Scientist: The target is a bacterial ester cyclase: MFATTIKKARFIAAAAVIAASSTSAFAQDAMGVVNKYLVAWNAQNSTVAASILAEDARYYDSALGATVEGREEAKAQVIDAFMNAAPDIYWNLVGSPVISGQQVAFEWVLGGTNTGDWADGTPATGKSFRIYGMSNFTVEGDKVIAQSDYYDALNFYKQLGLD

The starting minibinder is: SSESEEEFEREVRELLKEVFGFSDEEVDSIVEKYKERGVEFSEFFRELLEYYEETSEAAREQRRRRRRGRRR

In silico complex, binder last:
């Protein structure tokens, strides 16, 4: 035994996400919505991931330097772009989230292999990447109404050989 | 066998619905998309199921420790 050992690094990351959720009693509904969103990303299911965003959600990505307005735009410009560029993408919590009411903030790691072309026409580089960042989510009901992702775009581009 | 594969899928669907709170339609989409992708789908869900079981044991263990502490 076996193939299970090789996958323990991903198990540990997923376990940290689930354990952090189970220890946050009052804010679990907001953290629960964030957990669904992360599962959809780790399942490479952009339709389900986008459906967790509110129709008029605001989606800030620090590499874009701009807020994308609305679920459909966020799906096209961010979610589909990443999942097409890296069909093996994973996105996991690092450490414990900070939860305040309906706001959830957390450090994360995002990784994969750039085997697909980027939405701006940049060809696939074939390189693997593993970047760290932080996000702030605002949840209302069962939807994300605001998401801000912060990560080092220069480091990301260097890993891909695009600098 | 096909019995094990059907049981595996049932457990994955239950995990997605009951623990993560996905709707039936979301669960269908997740499961059907993973079936299209093959082996990687099975490995990913098996990893999540194992981690859920480990986390559930940790949560039960934490609850048992709290009960022992109160008895003192």
């Amino acid at each position: 035994m076996f193939a299970t050992t090789i996958k323990k690094a991903r198990f540990i990351a997923a376990a940290a996400v689930i354990a952090a959720s189970s220890t946050s009693a009052f804010a679990q509904d907001a953290m629960g919505v964030v957990n669904k969103y992360l599962v959809a990303w780790n399942a490479q299911n952009s339709t389900v991931a986008a459906s967790i965003l509110a129709e008029d959600a605001r989606y800030y990505d620090s590499a874009l330097g701009a807020t994308v307005e609305g679920r459909e735009e966020a799906k096209a410009q961010v979610i589909d772009a990443f999942m097409n560029a890296a069909p093996d993408i994973y996105w996991n919590l690092v450490g414990s989230p900070v939860i305040s009411g309906q706001q959830v903030a957390f450090e994360w790691v995002l990784g994969g292999t750039n085997t697909g072309d980027w939405a701006d026409g940049t060809p696939a580089t074939g390189k693997s990447f593993r970047i760290y960042g932080m996000s702030n989510f605002t949840v209302e009901g069962d939807k994300v109404i605001a998401q801000s992702d912060y990560y080092d775009a220069l480091n990301f581009y260097k890993q891909l050989g695009l600098d | 066998s096909s019995e094990s594969e059907e049981e595996f899928e049932r457990e994955v669907r239950e995990l997605l619905k009951e623990v993560f709170g996905f709707s039936d339609e979301e669960v269908d989409s997740i499961v059907e998309k993973y079936k299209e992708r093959g082996v990687e789908f099975s490995e990913f869900f098996r990893e999540l199921l194992e981690y859920y079981e480990e986390t559930s044991e940790a949560a039960r263990e934490q609850r048992r420790r709290r009960r022992r502490g109160r008895r003192r």

All structures and binding effects discussed here are computed predictions, not measurements.

Could L16->Y cost the binder some of its grip on the target?

Colleague: Yes, the predicted grip loosens. L16, in the binder's first helix, only grazes target V39, and with tyrosine no reliable complex emerges. The larger ring may not fit there.

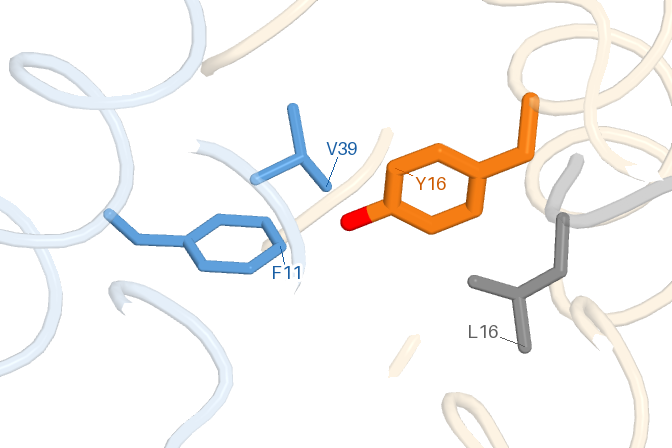
L16->Y near target F11 and V39, with the old side chain gray, the new one orange and target residues blue. Only one of the repeated predictions is pictured each time, with dashes for its possible hydrogen bonds; the text goes by what most predictions agree on, which may be fewer bonds.

Scientist: Does a candidate combining E26->Y, F44->N and R46->Y gain or lose affinity relative to the parent?

Colleague: It loses predicted affinity, and its placement becomes uncertain. In the parent, E26 in helix 2 forms a salt bridge with target K36 and rests against target V48. In helix 3, F44 packs against target A43, while R46 has no lasting partner. Removing the charge or the ring could hurt, but the effects cannot be separated.

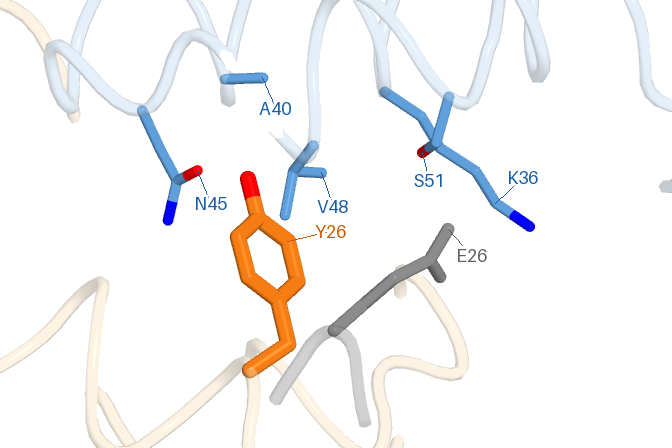
E26->Y with target K36, A40, N45, V48 and S51.

Scientist: What does I30->G do to binding?

Colleague: Decline, as predicted. I30 in helix 2 lies against target V48, and the glycine candidate has no dependable pose. Glycine removes that hydrophobic side chain and may also weaken the helix.

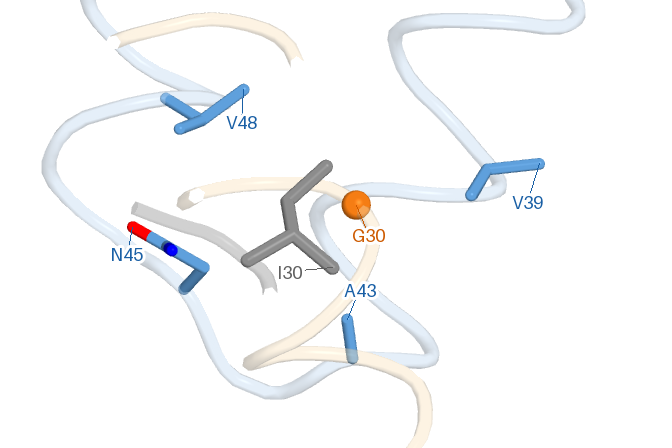
I30->G laid onto the parent's pose, with target V39, A43, N45 and V48.

Scientist: Might L16->I weaken the binder's hold?

Colleague: Yes, the modelled hold weakens, with no convincing docked arrangement. Leucine's faint touch on target V39 hardly explains that. Since tyrosine also fares worse, leucine's particular shape may matter within the binder's own fold.

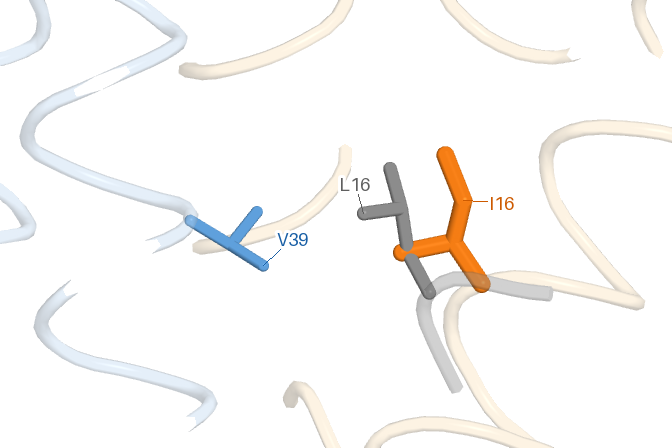
L16->I laid onto the parent's pose, beside target V39.

Scientist: Is affinity gained or lost with G21->K, I30->E and E50->M together?

Colleague: Lost, by prediction, and the complex is uncertain. Binder G21, in a loop, brushes target K36, and E50 in helix 3 makes no consistent contact. Lysine could bring like charges together, while glutamate puts a charge where I30 meets hydrophobic target V48. Neither explanation is tested alone.

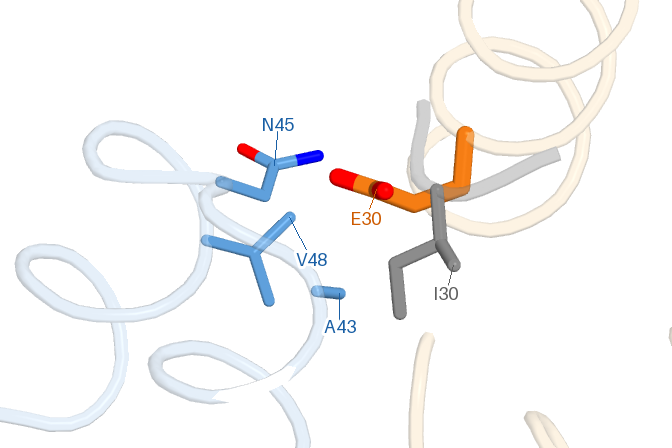
I30->E laid onto the parent's pose, with target A43, N45 and V48.

Scientist: What verdict sums up I30->Y?

Colleague: Decline, in computed binding. No trustworthy pose remains to show what replaces the contact with target V48. With both glycine and tyrosine doing worse, the site seems to suit a medium-sized aliphatic side chain.

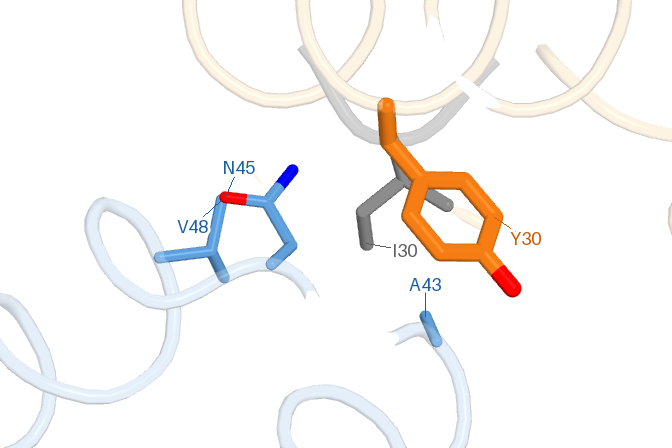
I30->Y laid onto the parent's pose, with target A43, N45 and V48.

Scientist: Could E54->M, T55->S and R71->V loosen the grip?

Colleague: No, the predicted grip tightens, and this candidate becomes the parent. The binder shifts its position. In helix 3, E54 has no regular partner, whereas M54 packs against target L93, a natural hydrophobic match. T55 only skims target A19, whereas S55 hydrogen-bonds to target N35. Binder A58 also comes to rest on target P97. Position 71, in the tail, makes no stable contact either way. No single mutation can take the credit.

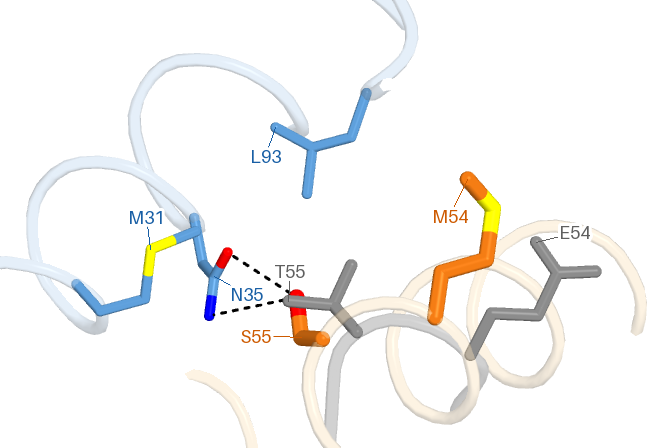
T55->S and E54->M with target M31, N35 and L93, the old binder laid onto the new pose.

Scientist: Does Y51->S gain or lose affinity against this parent?

Colleague: Neither; predicted affinity is roughly conserved, and the parent stays. Y51 in helix 3 hydrogen-bonds to target N35 and packs against it and target L38, V39 and L93. Serine merely grazes N35. The lost contacts do not explain the tie, though the ring may carry a cost that offsets them.

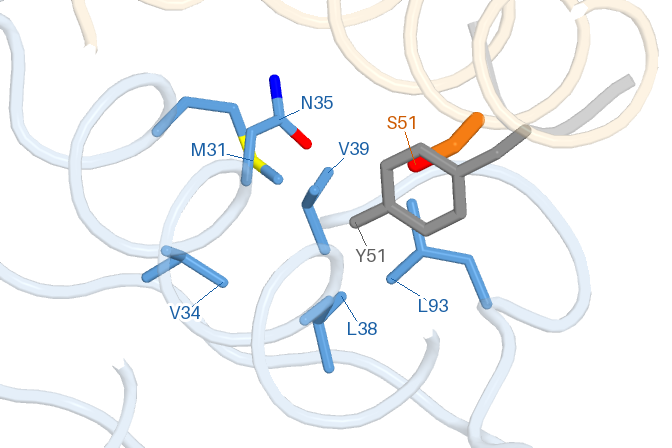
Y51->S with target M31, V34, N35, L38, V39 and L93.

Scientist: How would you describe L48->M?

Colleague: Decline, in the prediction. Both side chains pack against target V39 from helix 3, so the contacts give no clear reason. The more flexible methionine may fit less snugly.

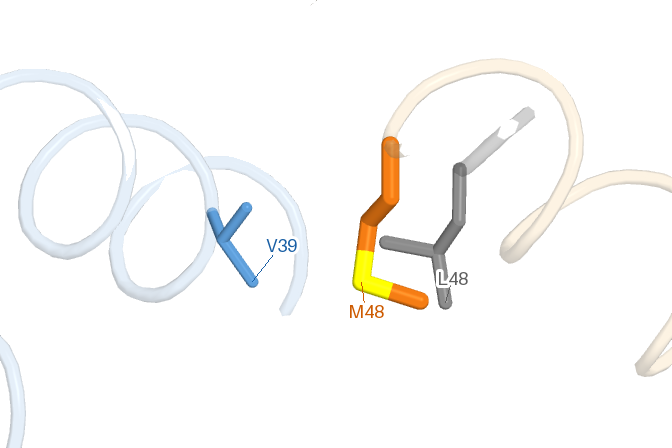
L48->M beside target V39.

Scientist: Might Y51->Q cost the binder some grip?

Colleague: No, the modelled grip tightens greatly, making this the parent. Glutamine gives up the ring's packing but hydrogen-bonds to both the backbone and the side chain of target N35. Its amide can donate and accept hydrogen bonds, with more reach than serine.

The pose also moves. Binder E7 gains a salt bridge with target R10, and binder F8 and E11 pack against that arginine. Binder V19 and Y52 leave target I18, and binder F45 leaves target F11. The benefit may therefore come partly from the new seating.

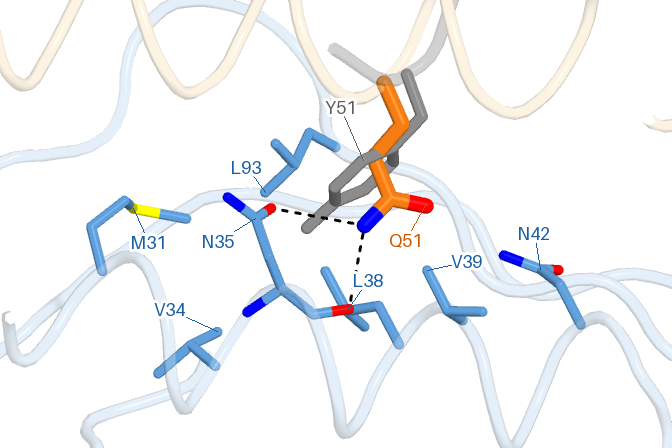
Y51->Q with target M31, V34, N35, L38, V39, N42 and L93.

Scientist: Do F8->Y, F22->L and A59->S together raise or lower affinity?

Colleague: They lower predicted affinity sharply, leaving no credible pose. In the parent, F8 in helix 1 lies against target I6 and R10, F22 in the loop covers target K36 and V39, and A59 in helix 3 just reaches target I99. Losing the ring at 22 is a plausible cause, but the added hydroxyls could matter too.

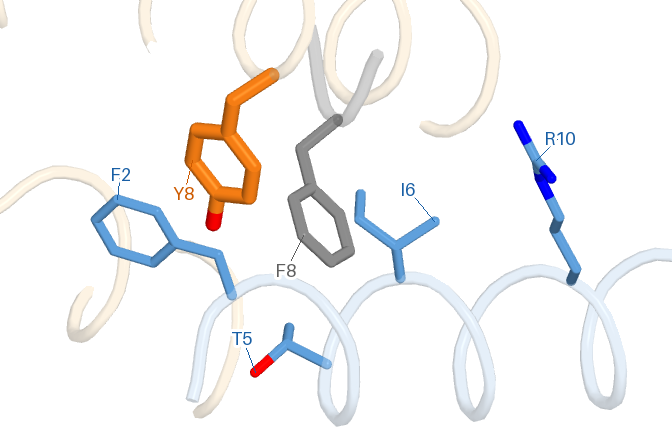
F8->Y with target F2, T5, I6 and R10.

Scientist: What is the verdict on K33->S?

Colleague: Improvement, as computed, so the mutation is carried forward. K33 in helix 2 simply leans on target N45. Serine keeps that contact, adds a hydrogen bond to N45 and also packs against target A43. A short polar side chain seems to suit this edge of the target helix better than a long charged one.

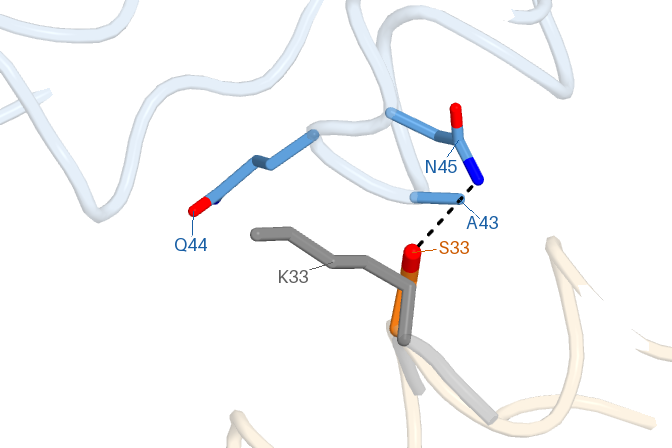
K33->S with target A43, Q44 and N45.

Scientist: Could Q51->W weaken the hold?

Colleague: Yes, the expected hold weakens. Tryptophan packs against target V39 but loses glutamine's hydrogen bonds to target N35. As with tyrosine, aromatic packing appears to be worth less here than a well-placed amide.

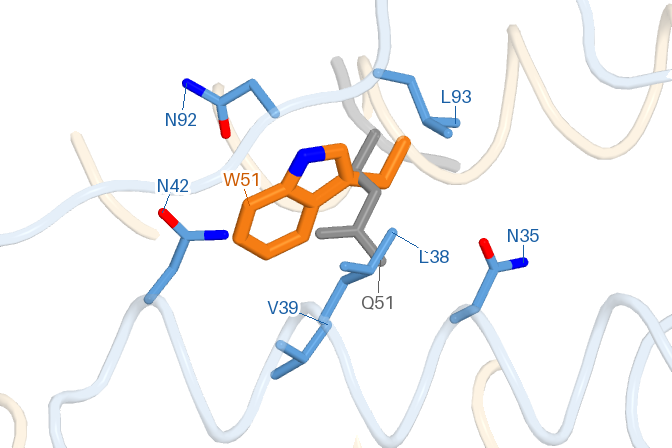
Q51->W with target N35, L38, V39, N42, N92 and L93.

Scientist: Does I30->P gain or lose affinity?

Colleague: It loses a great deal of predicted affinity, and no pose is dependable. Proline replaces the isoleucine resting on target V48 and lacks the backbone NH needed for helical hydrogen bonding. It probably distorts helix 2 as well as spoiling the fit.

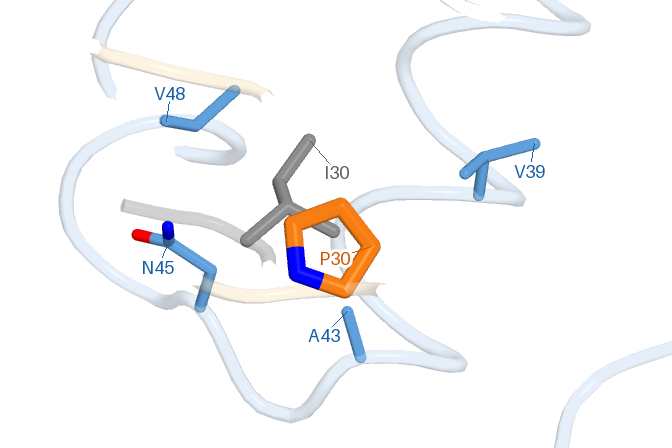
I30->P with target V39, A43, N45 and V48.

Scientist: Give me a word for F20->I, Y34->F and Q51->V combined.

Colleague: Decline, and a steep predicted one. F20 in helix 1 packs against target N35 and V39, while I20 meets target K36 instead. Y34 in helix 2 rests on target A43, which F34 hardly reaches. V51 only brushes target N35 and N92, and its side chain cannot hydrogen-bond.

The binder shifts, bringing its F22 onto target V48. However, binder E7 loses its salt bridge with target R10, and binder E14 and L15 leave target V17 and A13, respectively. The blame cannot be pinned on one mutation.

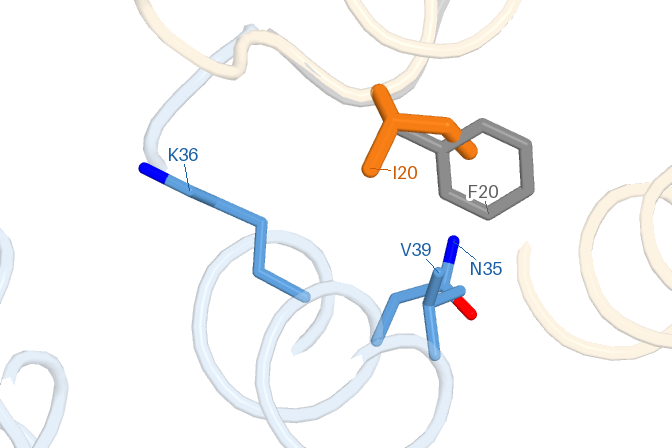
F20->I with target N35, K36 and V39.

Scientist: Might R60->K loosen the grip?

Colleague: No, the predicted grip stays about the same, and the parent is kept. Neither residue at this helix 3 position engages the target consistently, and the swap preserves the positive charge.

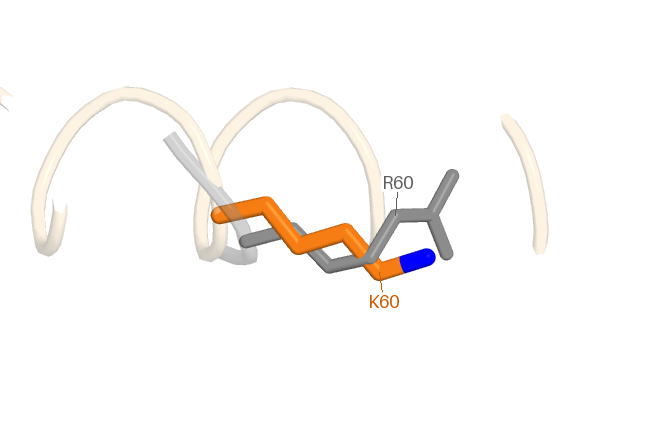
R60->K, with no target residue close enough to be drawn.

Scientist: Is affinity gained or lost with F8->A?

Colleague: Neither; computed affinity is about level, so F8 stays. In the current parent its ring only skims target R10, and alanine makes no lasting contact. Binder E11 also loses its salt bridge with R10, and binder F45 its packing there. These contacts appear dispensable in this setting.

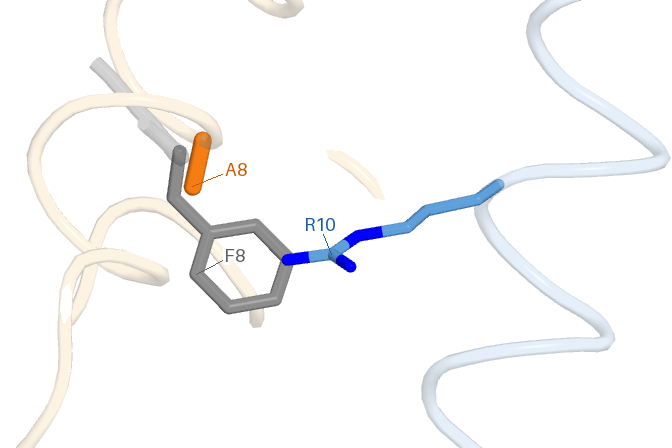
F8->A beside target R10.

Scientist: And Q51->G?

Colleague: Decline, predicted to be large. Glycine barely reaches target N35, and the hydrogen bonds are gone. Serine also lacks them yet matches tyrosine in an earlier parent, so glycine's tendency to destabilize helices may add to the loss.

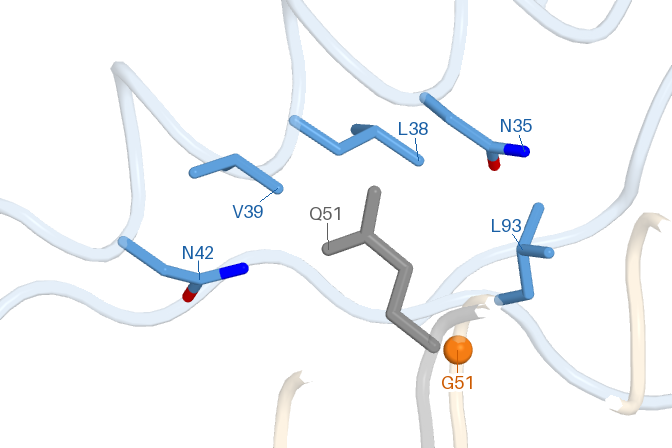
Q51->G with target N35, L38, V39, N42 and L93.

Scientist: Could Q51->K, M54->E and S55->T cost the binder some of its grip?

Colleague: Yes, the modelled grip loosens greatly. K51 hydrogen-bonds to the backbone of target L93 instead of to target N35. M54 packs against target L93, V94 and G95, whereas E54 finds no steady partner. S55 rests on target M31 and hydrogen-bonds to N35, whereas T55 only grazes M31 and L93.

The pose moves too. Binder E7 and E11 lose their salt bridges with target R10, and binder E14 leaves target V17, although E11 gains packing on target I12. Dismantling the hydrogen bonds and neighboring hydrophobic contact together probably explains the drop, but their shares are unknown.

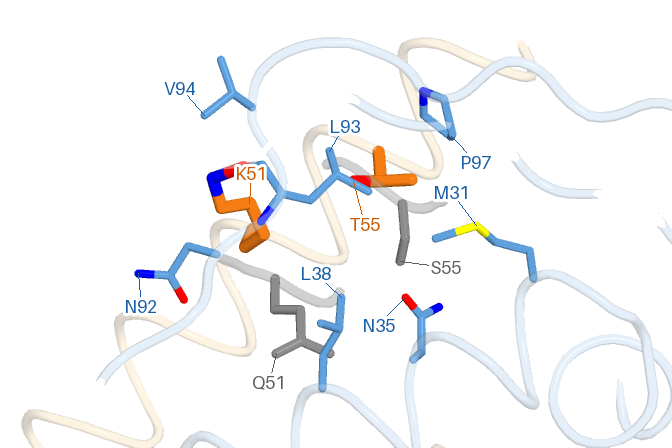
Q51->K and S55->T with target M31, N35, L38, N92, L93, V94 and P97.

Scientist: Which design comes out best overall?

Colleague: The one carrying K33->S, Y51->Q, E54->M, T55->S and R71->V. Its predicted binding is far better than the starting design's, and its interface is modelled with confidence.

Its sequence is: SSESEEEFEREVRELLKEVFGFSDEEVDSIVESYKERGVEFSEFFRELLEQYEMSSEAAREQRRRRRRGRVR

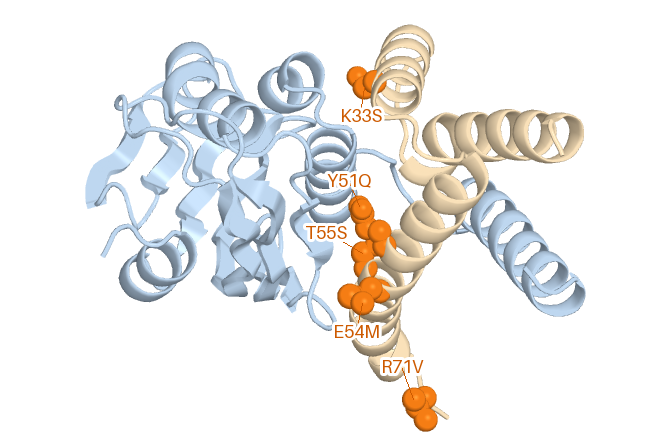
The whole final complex, with the target pale blue, the binder pale orange and side chains that differ from the start as orange spheres.

Scientist: So what does this target want from a binder?

Colleague: The predictions favor well-placed neutral polar groups surrounded by hydrophobic packing. The clearest preferences are glutamine at binder position 51, bonding to target N35, and serine at 33, bonding to target N45. Binder S55 also bonds to N35, and M54 covers target L93 to G95, though these are only tested alongside other mutations.

Around them, the predictions favor keeping binder I30 against target V48, and binder L16 and L48 as leucines. Binder F20 and F22 cover target V39, while binder F45, L49 and Y52 line the target helix from A9 to A16. Binder E26 pairs with target K36, and binder E7 and E11 with target R10. None of these aromatic, acidic or helix-lining contacts is shown to be essential by itself.

The predictions argue against glycine, proline or tyrosine at binder position 30, glycine or aromatic rings in place of Q51, tyrosine or isoleucine at 16, and methionine at 48. Alanine at 8 and lysine at 60 appear tolerated, with no predicted gain.